Design review of a nanobody against a DUF6894 domain-containing protein

The surface this nanobody covers is one face of a helix, together with the neighbouring strand and loops, on a DUF6894 domain-containing protein from Methylobacteriaceae. It mixes acidic and basic side chains with aromatic and aliphatic ones. Every structure and every effect on binding described here comes from computation, and none has been measured.

Target sequence: MPRYFFDVEDGVRTVDEVGTELEGPQAAALEAIKTMLEIGRFEAVIKNERRLNVLVRNEQGSPIYRTEMLIGAIWFIDEGHGAGSNL

Starting nanobody: QVQLQESGGGLVQAGGSLRLSCAASGRTEPPISLGWFRQAPGKEREFVAAVLVASGRTYNADSVKGRFTISRDNAKNTVSLQMNSLKPEDTAVYYCAANDYFSTEPSEYTYWGQGTQVTVSS

The two are predicted to dock like this:
Amino acid sequence: MPRYFFDVEDGVRTVDEVGTELEGPQAAALEAIKTMLEIGRFEAVIKNERRLNVLVRNEQGSPIYRTEMLIGAIWFIDEGHGAGSNL
Amino acid sequence: QVQLQESGGGLVQAGGSLRLSCAASGRTEPPISLGWFRQAPGKEREFVAAVLVASGRTYNADSVKGRFTISRDNAKNTVSLQMNSLKPEDTAVYYCAANDYFSTEPSEYTYWGQGTQVTVSS
């Protein structure tokens, strides 16, 4: 089975040097989405912005698929921010 | 079905090192999460470390951070736990576990190995 490499970026870039054997490029794309969503789920924090992406490379080192998750959030109450803002 | 087999447990002196291995078999699709839990006498099973199989992203319990390293091996469906700077409080049965999503809660894991004993003497 072909081997695919899943590089993760979430403020720090982590290169996958081991890889995973999968049936083909569509299976690799699905695995990229799944692993991105698992990282996002488990490492969830309360922030106004978060960005996470996964890049899939083939055995030749060529990018074949990229998936990205962006979260934008706001507070409607004054929670999670320090005491009031300036005037 | 996924079958998990641990190896590498034993007796070691404090400050020493051990390497545990876990081989997964039985299905062709890799699990989403592979990891290690441990259970000391009289205590509940607790999370040690896990890896997301597709990316190699790792998570460690605070009690072992900097001392234990989980890694994927090039051998198909095998993960290893390198345990350095071992302390008597690391004495426990260590279990390999697999699941279709990542969690630090043992109750959420579907597949378990038989366990391997690690004993750290002073």

Numbering runs sequentially along each chain and follows no antibody scheme. In the starting model, the binder's CDR2 lies across the site, reaching from the target's Phe6 and Thr20 to its Phe42 and Glu43. CDR3 meets the target's Glu38, Arg41 and Phe42, CDR1 touches its Lys34, and the framework reaches its Asp16 and Val18. Each trial makes its replacements in the parent, meaning the best design so far, and is judged against it.

The first trial is R57K, in CDR2. One would expect this variant to bind the target far more weakly than the parent. The binder's Arg57 forms salt bridges with the target's Asp10 and Glu43 and lies against its Ile39, whereas the lysine variant cannot be placed reliably on the target. Lysine keeps the charge, so the likely loss is arginine's broad guanidinium group, which can engage two carboxylates at once.

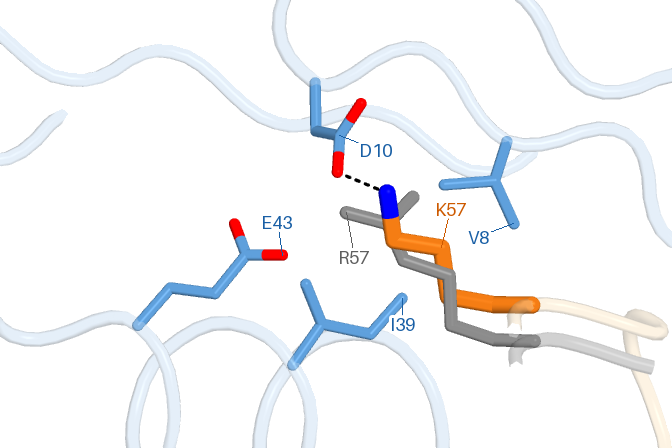
R57K beside the target's Asp10, Ile39 and Glu43, with the old side chain in gray, the new one in orange and target residues in blue. Dashes in these pictures mark polar contacts in a single prediction; the text follows the consensus of the predictions, so the two can differ.

The next trial pairs R57E with Y59E, also in CDR2. For this binder, the pair is predicted to hinder binding severely, and no dependable pose emerges. Besides the salt bridges of Arg57, the binder gives up Tyr59, which rests on the target's Phe42 and Glu43 and hydrogen bonds to the latter. Two new carboxylates facing an acidic patch probably repel it, though their separate costs are unknown.

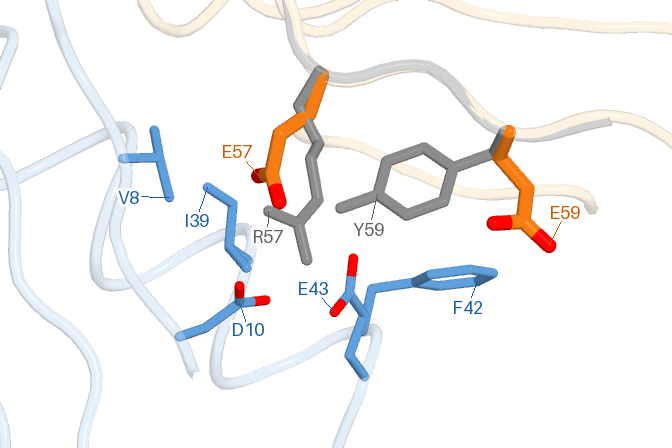
R57E and Y59E laid onto the parent's pose, near the target's Asp10, Phe42 and Glu43.

Y59F, tried alone, appears in the model to impair binding greatly. Phenylalanine keeps the ring that the binder sets against the target's Phe42 but lacks the hydroxyl that bonds to Glu43. The variant has no trustworthy placement, which suggests that this hydrogen bond helps hold CDR2 in position.

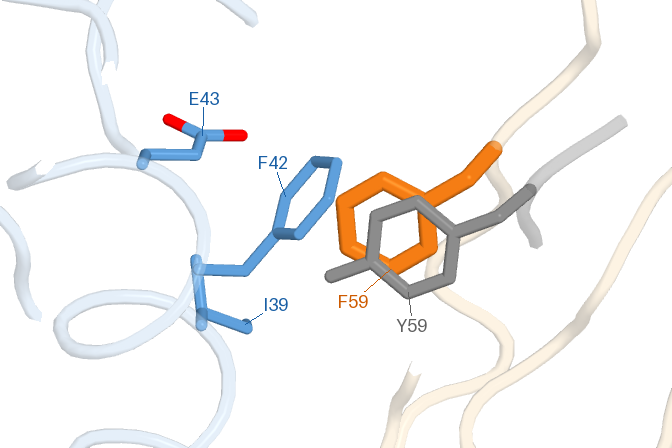
Y59F with the target's Ile39, Phe42 and Glu43.

In CDR3, S103W and T104F are tried together. Next to the parent, the variant is predicted to bind worse. The binder's Ser103 only grazes the target's Arg41, and its Thr104 leans on the target's Phe42. Aromatic rings could in principle stack on both, but the variant's pose is uncertain, and the added bulk may simply not fit.

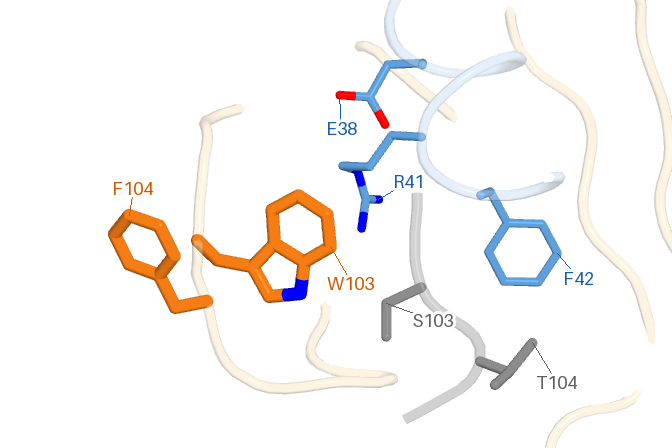
S103W and T104F laid onto the parent's pose, near the target's Glu38, Arg41 and Phe42.

F102W enlarges a neighbouring CDR3 residue. One would expect much weaker binding than the parent's. The binder's Phe102 makes backbone hydrogen bonds with the target's Glu38 and Arg41 and sits against its Phe42. With tryptophan the complex cannot be modelled reliably, perhaps because the larger ring pushes that stretch of backbone away from its partners.

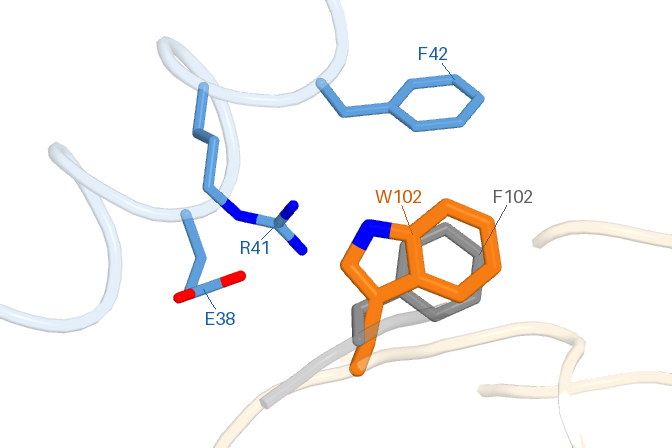
F102W with the target's Glu38, Arg41 and Phe42.

Back in CDR2, S55I is predicted to hinder binding. The binder's Ser55 makes only glancing contact with the target's Phe6, Val8, Asp16, Thr35 and Ile39. Such largely nonpolar surroundings might seem to invite isoleucine, yet the variant finds no convincing pose. There may be too little room for a branched side chain.

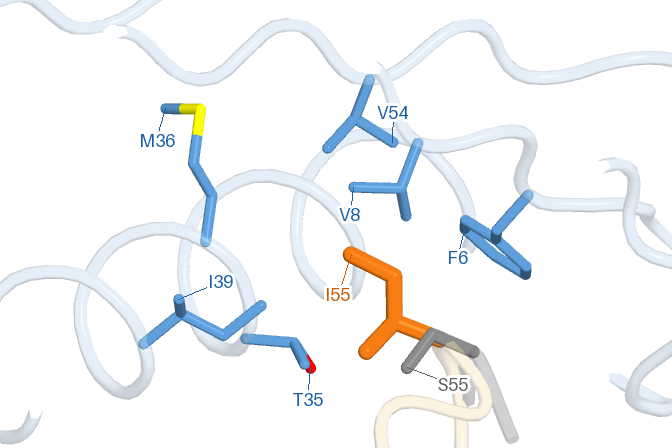
S55I among the target's Phe6, Val8, Thr35 and Ile39.

L52Q, also in CDR2, appears to impair predicted binding sharply. The binder's Leu52 nestles against the target's Glu38 and Ile39, and the glutamine variant has no reliable placement. A polar amide is presumably a poor substitute against the hydrocarbon of Ile39, where it would shed water with little in return.

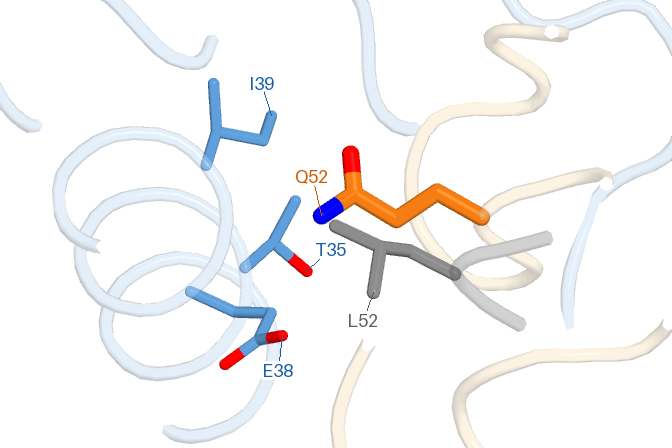
L52Q with the target's Thr35, Glu38 and Ile39.

The next trial combines S55L with Y59G. Next to the parent, this variant is modelled to bind far worse, with no credible pose. Leucine enlarges the binder's lightly contacting Ser55, while glycine removes both the ring and the hydroxyl that its Tyr59 offers to the target's Phe42 and Glu43. Both positions have already proved sensitive, so either replacement could be responsible.

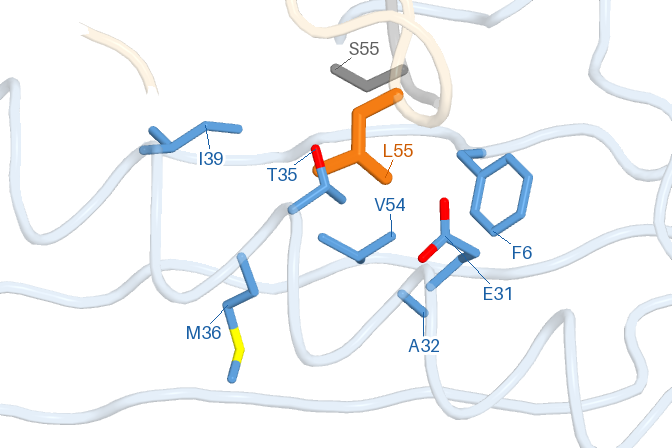
S55L laid onto the parent's pose, near the target's Phe6, Thr35, Met36 and Ile39.

S55D and Y59E put acids at the same two positions. One would expect the variant to bind far more weakly than the parent, and its placement is again unresolved. Aspartate would bring charge toward the target's nonpolar Phe6, Val8 and Ile39, and glutamate would trade a hydrogen bond to its Glu43 for a like charge. Both are plausible costs that this trial cannot separate.

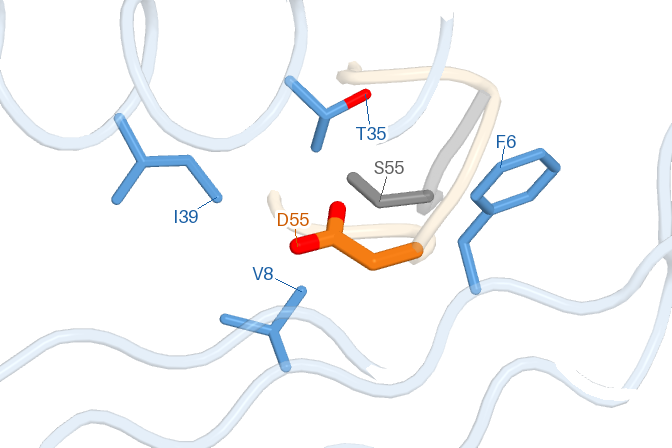
S55D with the target's Phe6, Val8, Thr35 and Ile39.

A54I, in CDR2, is predicted to help binding greatly. The binder's Ala54 touches the target's Phe6 and Glu31, and isoleucine keeps those contacts while extending to Thr20 and Thr35. Nearby, the binder's Ser55 now rests on the target's Thr35 and hydrogen bonds to it, and its Ile32 gains contact with the target's Glu38. Isoleucine seems to fill a hollow that alanine leaves partly empty, seating the adjacent residues more closely. This variant becomes the parent.

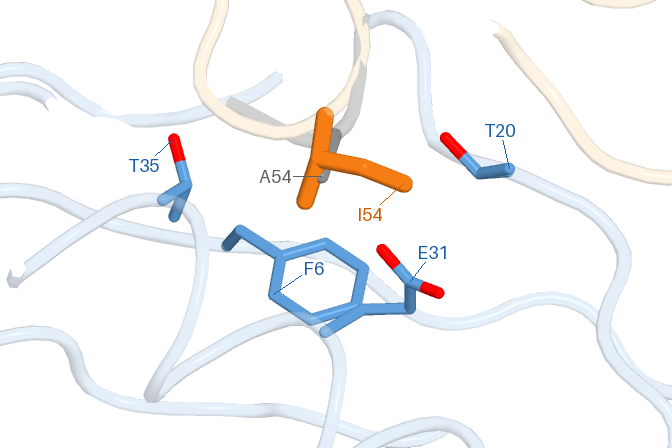
A54I with the target's Phe6, Thr20, Glu31 and Thr35.

F102W is now tried with Ile54 in place, and it appears in the model to impair binding severely. In this parent the binder's Phe102 lies against the target's Glu38 as well as Phe42, and keeps its backbone bonds to Glu38 and Arg41. Tryptophan again leaves no dependable pose, so a better fit in CDR2 does not seem to offset extra bulk here.

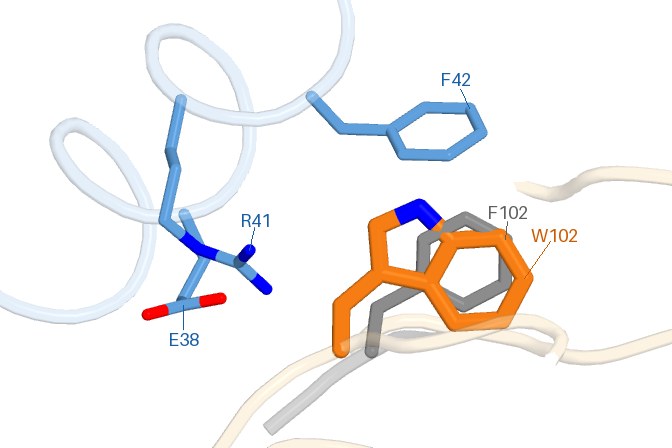
F102W beside the target's Glu38, Arg41 and Phe42.

The next replacement is I32Y, in CDR1. Next to the parent, the variant is predicted to bind far worse. The binder's Ile32 contacts the target's Lys34 and Glu38, whereas tyrosine lies on Thr35 and Glu38 and hydrogen bonds to the Thr35 backbone. Meanwhile the binder's Ser55 loses its bond and packing with Thr35, and its Leu52 loses contact with Glu38. The large ring apparently gains its own contacts by displacing CDR2.

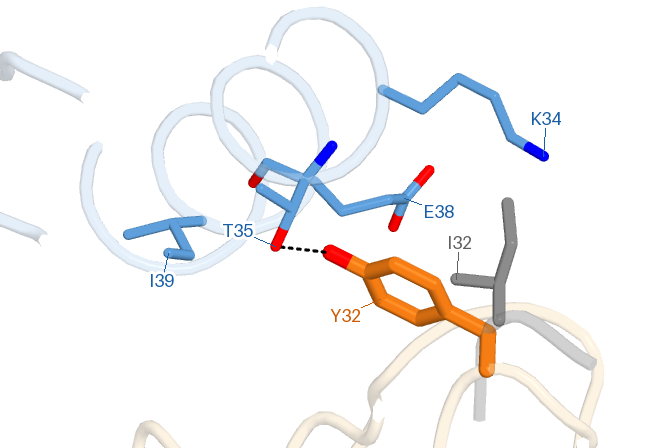
I32Y with the target's Lys34, Thr35, Glu38 and Ile39.

S55D is then tried alone. One would expect it to weaken binding greatly relative to the parent. The binder's Ser55 packs against and hydrogen bonds to the target's Thr35, while the aspartate variant cannot be placed with confidence. A small, neutral hydroxyl probably suits this confined spot better than a carboxylate that would be partly buried.

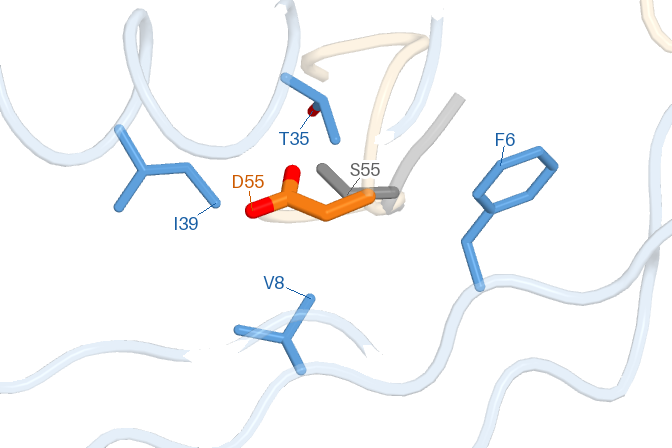
S55D laid onto the parent's pose, near the target's Phe6, Val8, Thr35 and Ile39.

Y101K and F102V change adjacent CDR3 residues. For this binder, the pair is predicted to help binding. The binder's Tyr101 only brushes the target's Glu38 and Arg41, while lysine packs along Arg41 despite their like charges. Valine at 102 keeps the backbone bonds to Glu38 and Arg41 and the packing on Glu38 and Phe42, so an aromatic ring is not required there. The gain cannot be assigned to either replacement alone, and both pass into the new parent.

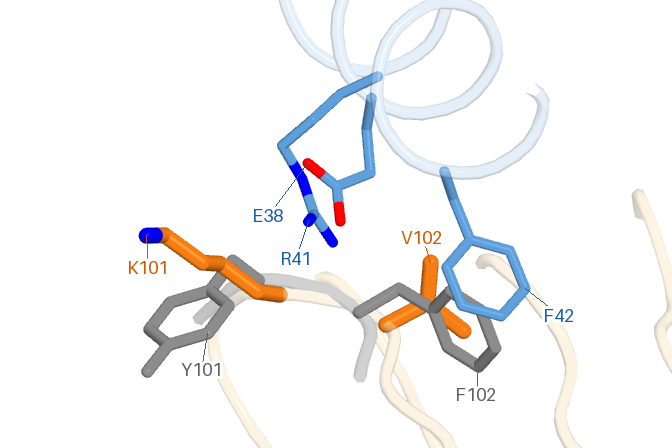
Y101K and F102V with the target's Glu38, Arg41 and Phe42.

S55N together with T104S appears to impair computed binding greatly. Asparagine at the binder's position 55 still hydrogen bonds to the target's Thr35, but packs on Val8 in place of Thr35. Serine at 104, lacking threonine's methyl group, keeps only a faint touch on the target's Phe42. The binder's Leu52 also loses the target's Glu38, while its Ile32 gains Lys34. These shifts suggest a reseated interface, for which either replacement may be to blame.

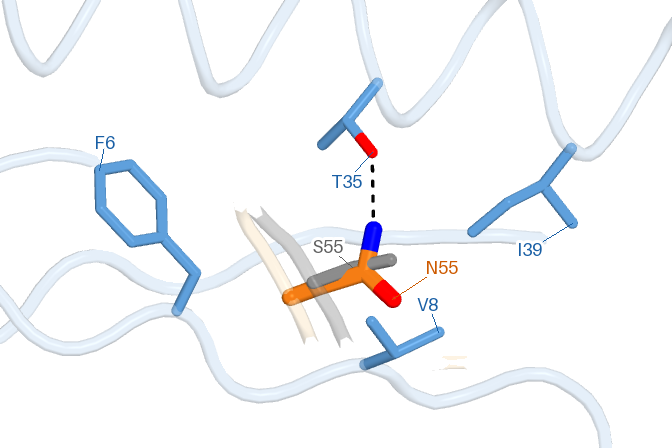
S55N beside the target's Phe6, Val8, Thr35 and Ile39.

Y59H puts a smaller, polar ring in CDR2. Next to the parent, the variant is predicted to bind worse. Like the binder's tyrosine, histidine rests on the target's Phe42 and Glu43 and hydrogen bonds to Glu43. The contacts therefore do not explain the loss, although the shorter side chain may make them with poorer geometry.

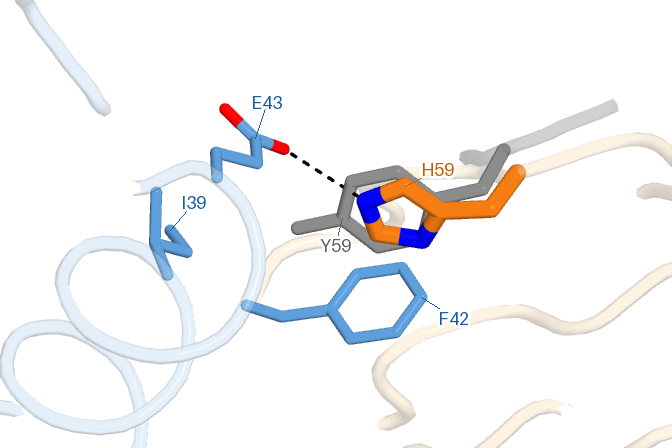
Y59H with the target's Ile39, Phe42 and Glu43.

The next trial combines I32V with K101Y. One would expect this variant to bind more tightly than the parent. The binder's Ile32 by now only skims the target's Lys34 and Glu38, whereas the smaller valine settles against Glu38. The restored Tyr101 packs on the target's Arg41 as lysine does, without bringing a positive charge beside it. Either change could account for the gain, but lysine is evidently dispensable. Both replacements are carried forward.

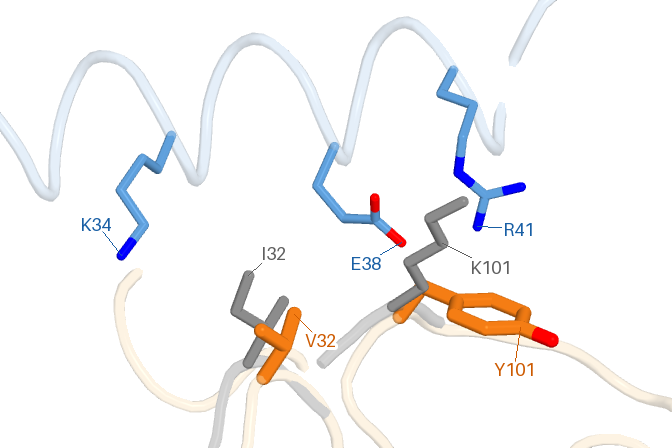
I32V and K101Y with the target's Lys34, Glu38 and Arg41.

I54A and V102F return two binder positions to their starting residues. The pair is predicted to hinder binding severely. Alanine touches the target's Phe6 and Thr35 but gives up Thr20 and Glu31. Phenylalanine keeps the backbone bonds and the contact with Phe42 but loses its packing on Glu38, and the binder's Tyr101 comes off the target's Arg41. New contacts from the binder's Pro30 to the target's Leu22, and from its Val53 backbone to Thr20, do not compensate. The result agrees with the earlier gain from A54I, although V102F may share the cost.

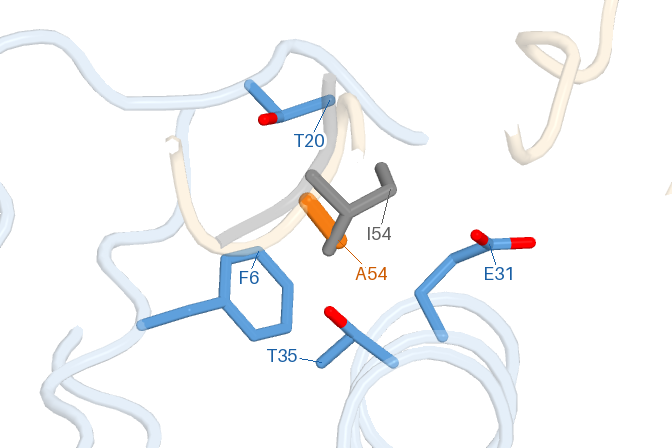
I54A with the target's Phe6, Thr20, Glu31 and Thr35.

Y59F, tried on the current parent, appears to impair predicted binding greatly. This time the variant can be placed, with its ring still on the target's Phe42 and Glu43 but without the hydrogen bond to Glu43. The binder's Arg57 is also no longer close to the like charge of the target's Arg50, yet that relief does not rescue it. The missing hydroxyl is the most likely cause.

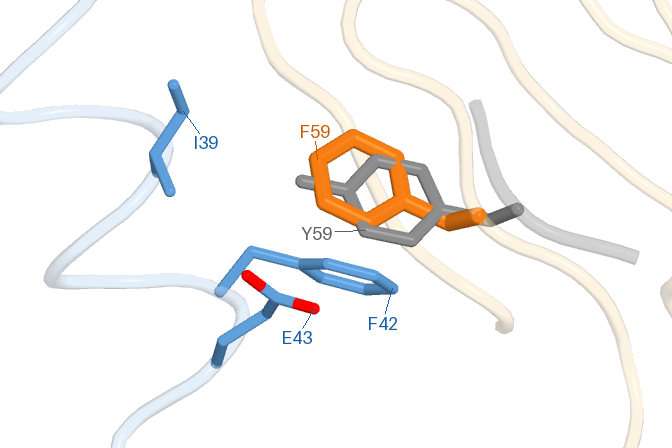
Y59F beside the target's Ile39, Phe42 and Glu43.

The best design overall carries I32V, A54I and F102V, with Tyr101 as in the starting nanobody. It is predicted to bind far better than the start, and its interface is modelled with confidence.

Best design: QVQLQESGGGLVQAGGSLRLSCAASGRTEPPVSLGWFRQAPGKEREFVAAVLVISGRTYNADSVKGRFTISRDNAKNTVSLQMNSLKPEDTAVYYCAANDYVSTEPSEYTYWGQGTQVTVSS

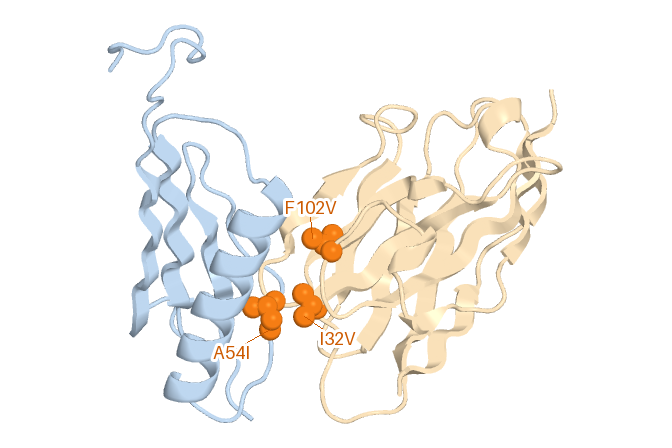
The whole complex, with the target in pale blue, the binder in pale orange and the side chains that differ from the start as orange spheres.

The predictions favor a binder whose CDR2 fits this surface closely. Position 54 does best with a branched hydrophobe, isoleucine, reaching the target's Phe6, Thr20, Glu31 and Thr35. Beside it, position 55 suits a small serine that bonds to Thr35, and position 52 a nonpolar leucine against Glu38 and Ile39. At the acidic end, the models favor arginine at 57, bridging the target's Asp10 and Glu43, and tyrosine at 59, with its ring on Phe42 and its hydroxyl on Glu43. Even lysine at 57, or phenylalanine or histidine at 59, falls short.

Around that core, the favored design has compact valines at binder positions 32 and 102, though neither was tested alone. Both rest on the target's Glu38, and the backbone of 102 bonds to Glu38 and Arg41, with the binder's Tyr101 lying along Arg41. In the framework, Arg72 pairs with the target's Asp16 and Asn74 bonds to its Gly19 backbone and Thr20, but these positions were never varied. The predictions argue against tyrosine at 32, tryptophan at 102, paired aromatics at 103 and 104, a polar amide at 52, larger or charged residues at 55, and acids facing the target's Asp10 and Glu43.